Biochemist: The target is an HPr family phosphocarrier protein from Lachnospiraceae, and the site is a mostly helical surface where greasy side chains lie beside polar ones. How does a nanobody cover the first kind while compensating the second for the water it displaces?

The target sequence is MANKTITVKNALDTRQAALFVQTASKFKSDVKISINDKMVNAKSLMCIISLGLAEGIEATISAEGEDAEQAVNEVAAVIC

The starting nanobody is EVQLVESGGGLVQPGGSLRLSCTASGMTSDNYLIGWYRQAPGNQRELAATINSEGSTYYADSVKGRFTISRDKNTVYLQMNSLKPEDTAVYYCHLLLILSSGGFVDYWGQGTQVTVSS

Predicted structure:
Amino acid sequence: MANKTITVKNALDTRQAALFVQTASKFKSDVKISINDKMVNAKSLMCIISLGLAEGIEATISAEGEDAEQAVNEVAAVIC
Amino acid sequence: EVQLVESGGGLVQPGGSLRLSCTASGMTSDNYLIGWYRQAPGNQRELAATINSEGSTYYADSVKGRFTISRDKNTVYLQMNSLKPEDTAVYYCHLLLILSSGGFVDYWGQGTQVTVSS
Repeated sequence: MANKTITVKNALDTRQAALFVQTASKFKSDVKISINDKMVNAKSLMCIISLGLAEGIEATISAEGEDAEQAVNEVAAVIC
Repeated sequence: EVQLVESGGGLVQPGGSLRLSCTASGMTSDNYLIGWYRQAPGNQRELAATINSEGSTYYADSVKGRFTISRDKNTVYLQMNSLKPEDTAVYYCHLLLILSSGGFVDYWGQGTQVTVSS
């Protein structure tokens, strides 16, 4: 299990949300992202769109699996 | 090649309605998001509404309850009711295709002007 808390640098548009999902989907680990105790699957584009990642919001990326550390770091880099 | 054909913009008075349409041709995937971004003068482009291939919808808070996105085959519609001057913007159809390879590609329409003014 790996976790990383970051502050969202820029609000995600649909293209950046797709890049986020694509990046998370590269990894075998289960990848989740949470805001205000709402946790969603980072590999689901509509969930990421609906979550509303706005500039300045604190989000926690978590991953569980064999590549969890790499997953958390690469996914976090898309939004911070 | 994917092409997006937009129509439906124009000038209306506050409280009026418009219906935008966007027809997508040449799509190679049945896994997608299609919807509308808008850009007012001096502002960044913002997502107003989008719908996925399964029919799930998203609306920005600024348009909830007034705009309705719907899809009929390859055509997406944005019904805009109770229009306000702050809805004045160029509205862009945006298609995001999710490829079977796991990648994605997106396409933009040329934009249609919506002006809400007395």

Structural biologist: The start offers few clues, since it has no reliable placement on the target. All the complexes are computer models, and the binding outcomes are predictions drawn from them, not measurements. Each candidate carries substitutions in the nanobody and is compared with the reference, the best design so far. Numbering is sequential along each chain.

Biochemist: How does L96Y with G103D, both in CDR3, stack up against the start?

Structural biologist: Ahead in predicted binding, and it becomes the reference. A defined complex emerges, with Y96 hydrogen-bonding to the backbone of target T14 and resting against target T14, L45 and I49. D103 hydrogen-bonds to target Q22. Tyrosine plausibly suits this mixed surface, offering a ring to the hydrocarbon and a hydroxyl to the backbone, but this candidate cannot separate the two substitutions.

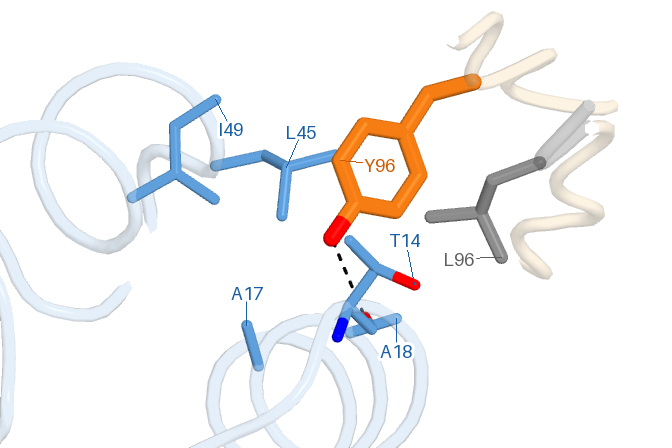
L96Y beside target T14, A17, A18, L45 and I49, with the old side chain gray, the new one orange and target residues blue. Each close-up shows one of several predicted models, with close polar atoms joined by dashes; the text counts only contacts that most of the models share.

Biochemist: Would Y58F, in CDR2, outcompete the reference?

Structural biologist: Plausibly not; they are predicted to be evenly matched, so Y58 stays. Phenylalanine still touches target S50 but loses the hydrogen bond to its backbone. That bond seems to add little, perhaps because water serves as well.

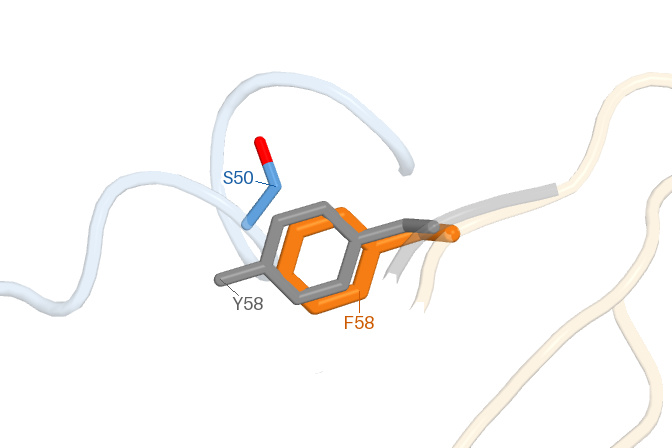
Y58F beside target S50.

Biochemist: Characterise the binding outcome of L33V with Y96W.

Structural biologist: Severely impaired binding is predicted, with no dependable complex. In the reference, L33 of CDR1 lies against target L45 and M46. Valine has less reach, while tryptophan is bulkier than Y96 and lacks its hydroxyl. Either could spoil the fit.

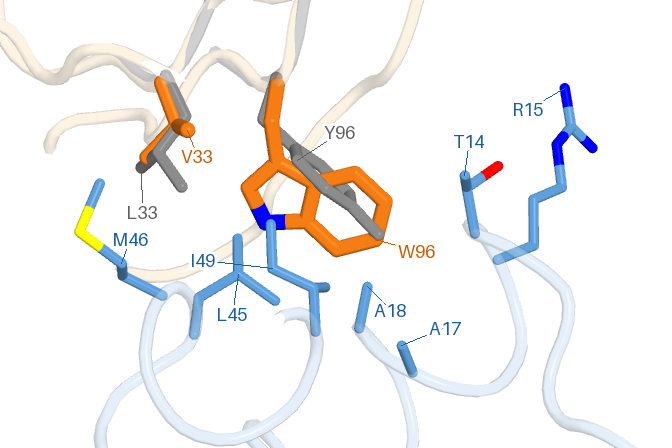
L33V and Y96W overlaid on the earlier pose, near target T14, L45, M46 and I49.

Biochemist: How should F104H be ranked?

Structural biologist: Far below the reference in predicted binding. F104, in CDR3, covers target A18, V21, Q22 and L45, and with histidine the model finds no convincing arrangement. A smaller, more polar ring is probably a poor cover for this largely nonpolar patch.

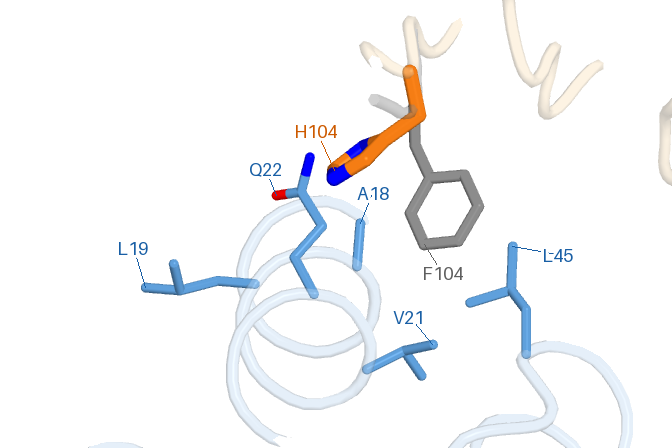
F104H overlaid on the earlier pose, near target A18, V21, Q22 and L45.

Biochemist: Would S56K with T57I, in CDR2, make the binder better?

Structural biologist: Probably, yes; predicted binding improves, and both are carried forward. S56 only grazes target M46, whereas K56 lies against it, plausibly using the hydrocarbon stem of lysine. Neither threonine nor isoleucine at 57 keeps a target contact, although that does not rule out a contribution.

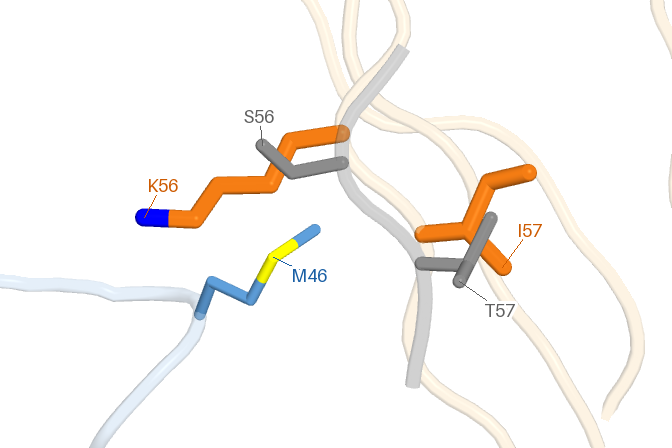
S56K and T57I shown with target M46.

Biochemist: How does the reversal Y96L stack up against this reference?

Structural biologist: Behind it, by prediction. Leucine still touches target T14 but gives up the backbone hydrogen bond and target L45 and I49. Elsewhere, binder Y37 trades packing for hydrogen bonds with target T14, binder Y58 replaces binder L47 against target I49, and binder F104 loses target V21. The rearrangement apparently fails to compensate, so the tyrosine itself seems to matter.

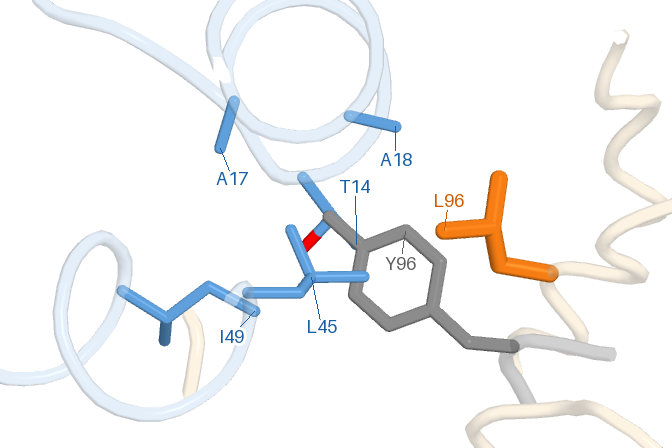
Y96L beside target T14, L45 and I49.

Biochemist: Would K56R with D106T outcompete the reference?

Structural biologist: No, it is predicted to lose heavily, and its placement becomes uncertain. D106, in CDR3, hydrogen-bonds to target T14 and forms a salt bridge with target R15, which neutral threonine cannot do. Arginine also changes the side chain meeting target M46, so the blame cannot be assigned.

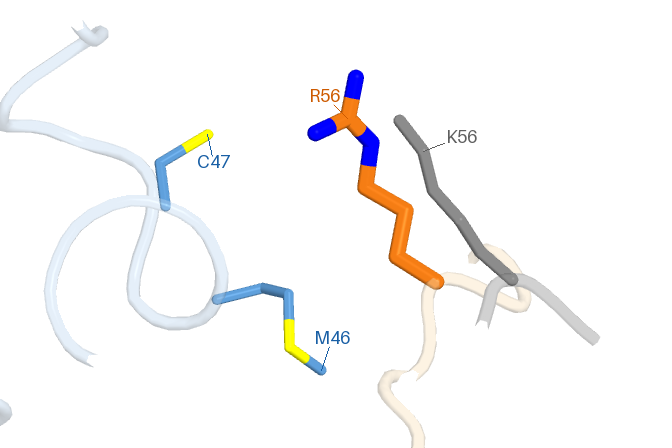
K56R beside target M46 and C47.

Biochemist: Characterise the outcome of N31V, in CDR1.

Structural biologist: Greatly improved predicted binding, making this the new reference. Neither residue holds a contact with the target, so the effect looks indirect. Neighbouring Y32 now reaches target L45, and the backbone of binder F104 hydrogen-bonds to target Q22, while binder D103 goes from bonding with that glutamine to simply lying against it. Valine may favor a different loop shape, but the contacts do not establish the cause.

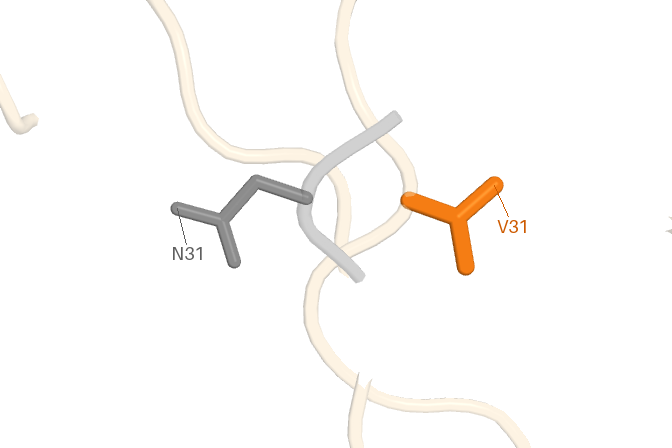
N31V, with no target residue close enough to be drawn.

Biochemist: Where does L33V with Y96S rank?

Structural biologist: Far below the reference in the predictions, without a settled binding mode. Serine has a hydroxyl but not the ring that spans target T14, L45 and I49. Valine also shortens the side chain facing target L45 and M46, so both may contribute.

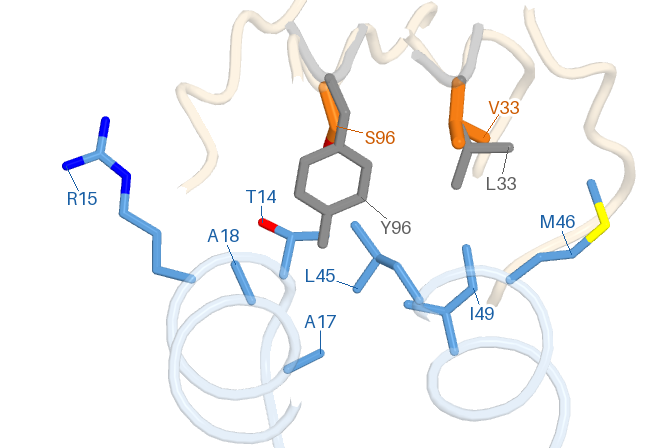
L33V and Y96S overlaid on the earlier pose, near target T14, L45, M46 and I49.

Biochemist: Would L33V with Y96G make the binder better?

Structural biologist: Probably not; the prediction is much worse, and no clear complex forms. Glycine removes the side chain at 96 entirely, which could leave a hollow over target L45 and I49. L33V never appears alone, so its own cost is unknown.

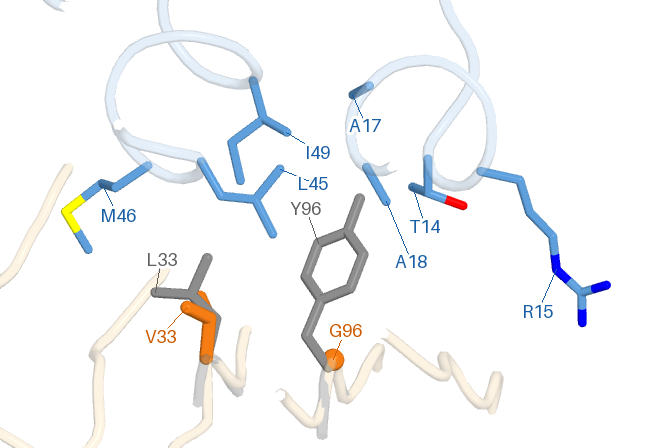
L33V and Y96G overlaid on the earlier pose, near target T14, L45, M46 and I49.

Biochemist: How does Y32N stack up?

Structural biologist: Far behind the reference in predicted binding, with no trustworthy fit. This CDR1 tyrosine leans on target L45, and a short, polar amide is probably a poor partner for leucine.

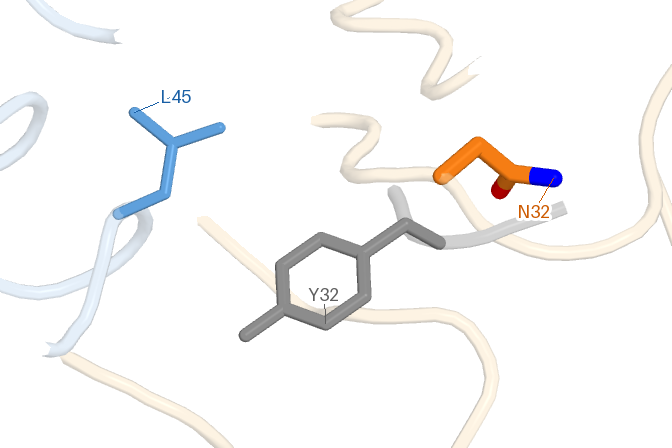
Y32N overlaid on the earlier pose, near target L45.

Biochemist: Would Y96L outcompete the reference now that V31 is present?

Structural biologist: No, it is expected to lose by a wide margin. The nanobody shifts, and L96 touches target R15 in place of target T14, L45 and I49. Binder Y32 gains target A18, and binder Y37 and L47 make new contacts with target T14. However, binder L33 and Y58 leave target M46, and binder L47 leaves target I49. Y96 seems to hold the surrounding interface in register.

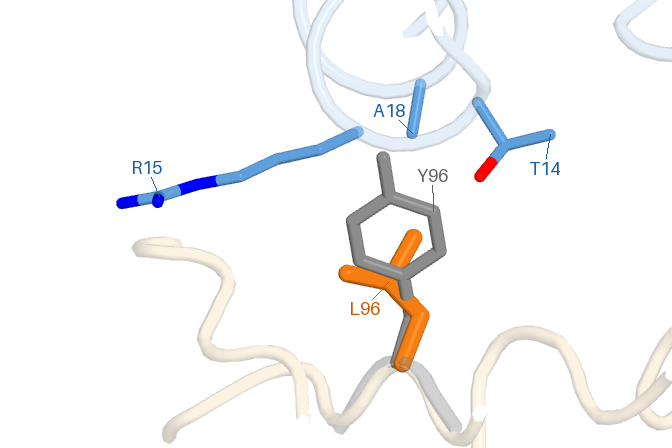
Y96L with the old binder overlaid on the new pose, near target T14, R15 and A18.

Biochemist: Characterise the outcome of L33Y.

Structural biologist: Strongly impaired binding in the model, which can no longer place the nanobody reliably. Leucine fits against target L45 and M46, where a long, rigid ring with a polar tip may be hard to accommodate.

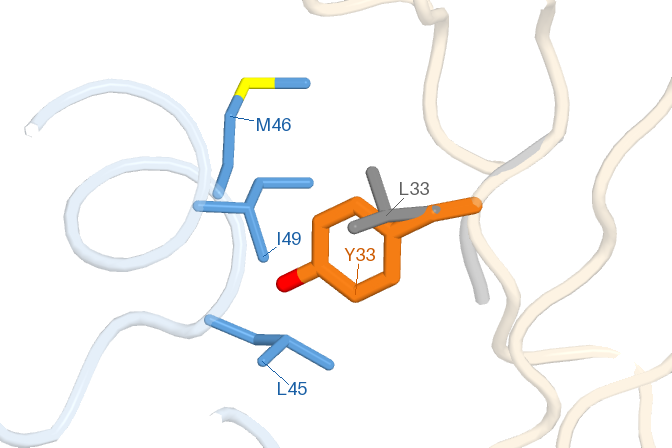
L33Y overlaid on the earlier pose, near target L45, M46 and I49.

Biochemist: How should G102Q be ranked?

Structural biologist: Far below the reference, with no well-defined complex predicted. G102 only brushes target Q22, so lost contacts hardly explain this. CDR3 may need glycine's backbone freedom here, or lack room for a side chain.

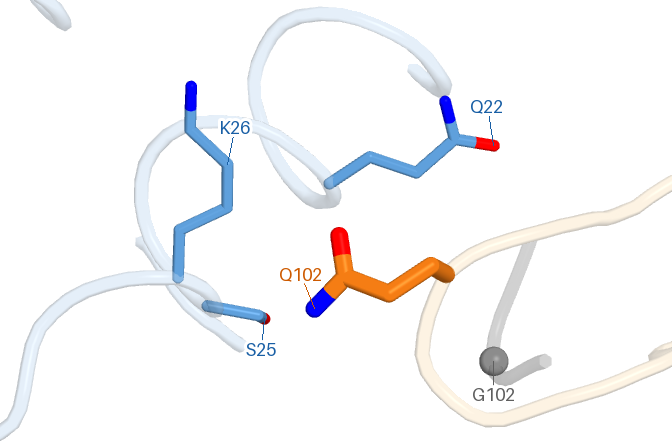
G102Q overlaid on the earlier pose, near target Q22, S25 and K26.

Biochemist: Would H94Y make the binder better?

Structural biologist: Probably not; modelled binding is far worse and the orientation is unresolved. H94, in CDR3, meets target T14, as do binder Y96, D106 and W108. A larger ring may overcrowd that cluster.

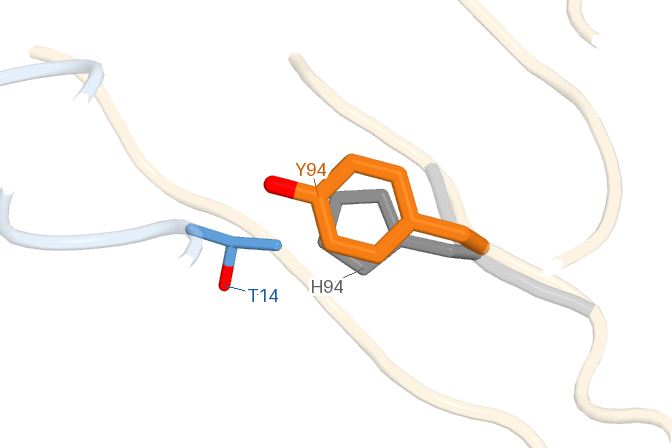
H94Y overlaid on the earlier pose, near target T14.

Biochemist: How does K56Y with Y96I stack up?

Structural biologist: Far behind, by prediction, and without a credible placement. Isoleucine cannot supply Y96's hydrogen bond to the backbone of target T14, and a stiff ring replaces flexible lysine beside target M46. The Y96L results make position 96 a suspect without clearing position 56.

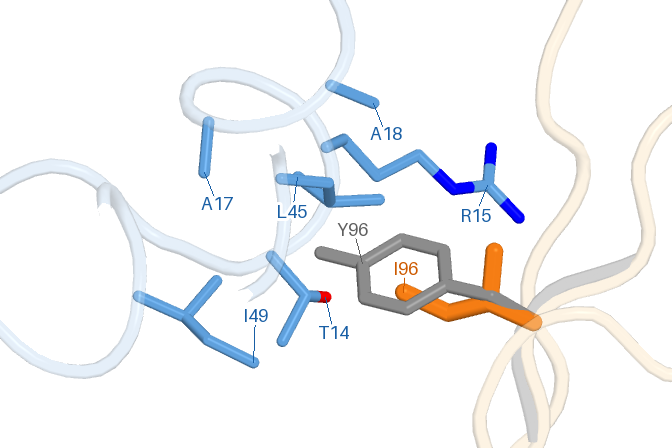
Y96I overlaid on the earlier pose, near target T14, L45 and I49.

Biochemist: Would D106Q outcompete the reference?

Structural biologist: No, it is predicted to lose badly, leaving no definite complex. Glutamine can form hydrogen bonds, but it is longer and uncharged. That suggests aspartate matters for its charge beside target R15, its fit against target T14, or both.

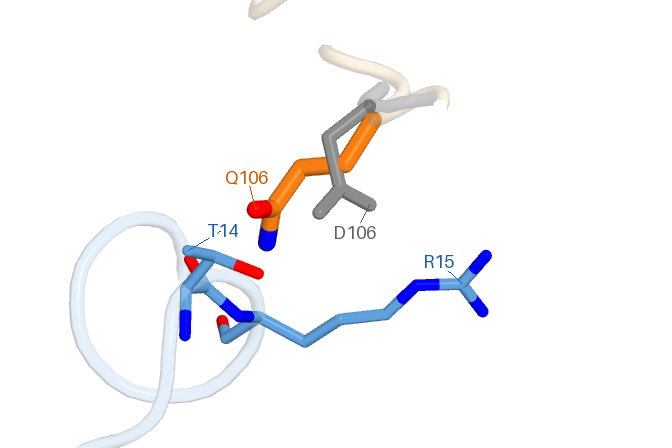
D106Q overlaid on the earlier pose, near target T14 and R15.

Biochemist: Characterise the outcome of L33Y with D103Y.

Structural biologist: Greatly impaired predicted binding, again with no secure placement. Large rings replace the leucine against target L45 and M46 and the aspartate against target Q22. L33Y alone is already very damaging, so this says little about D103Y.

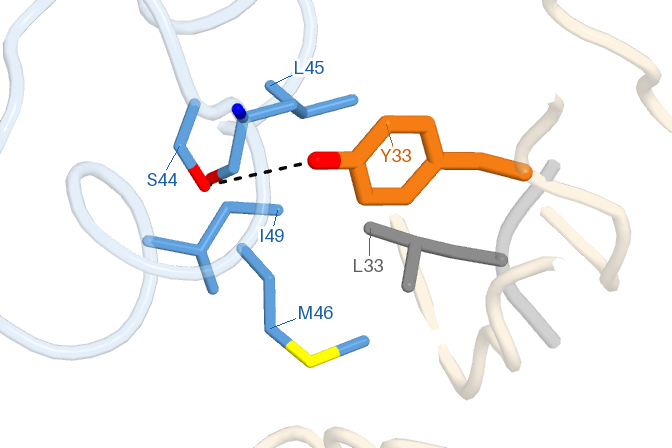
L33Y beside target S44, L45, M46 and I49.

Biochemist: Which design is best overall?

Structural biologist: The one carrying N31V, S56K, T57I, L96Y and G103D. It is predicted to bind far better than the start, with moderate confidence in the modelled interface.

Its sequence is EVQLVESGGGLVQPGGSLRLSCTASGMTSDVYLIGWYRQAPGNQRELAATINSEGKIYYADSVKGRFTISRDKNTVYLQMNSLKPEDTAVYYCHLYLILSSGDFVDYWGQGTQVTVSS

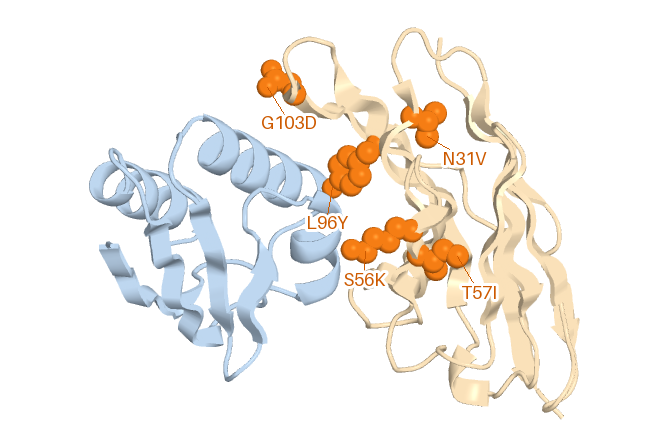
The whole final complex, with the target pale blue, the binder pale orange and the side chains that differ from the start as orange spheres.

Biochemist: What does this target want from a binder?

Structural biologist: The predictions favor closely fitted nonpolar cover with a few well-placed polar groups. Tyrosine at binder 96 links the backbone of target T14 to target L45 and I49. Phenylalanine at 104 covers target A18, V21, Q22 and L45, and aspartate at 106 pairs with target T14 and R15. Binder Y32 and L33 add cover for target L45, while binder L33, N52, K56 and Y58 surround target M46. The framework contributes too, with L47 on target I49, and Y37 and W108 joining CDR3's H94 around target T14. Away from direct contact, valine is favored over asparagine at 31.

They disfavor replacing Y96, putting small or more polar side chains at 32 or 104, removing the charge at 106, and adding bulk at 33, 94 or 102, though each warning rests on few substitutions. The hydroxyl of binder Y58 appears dispensable.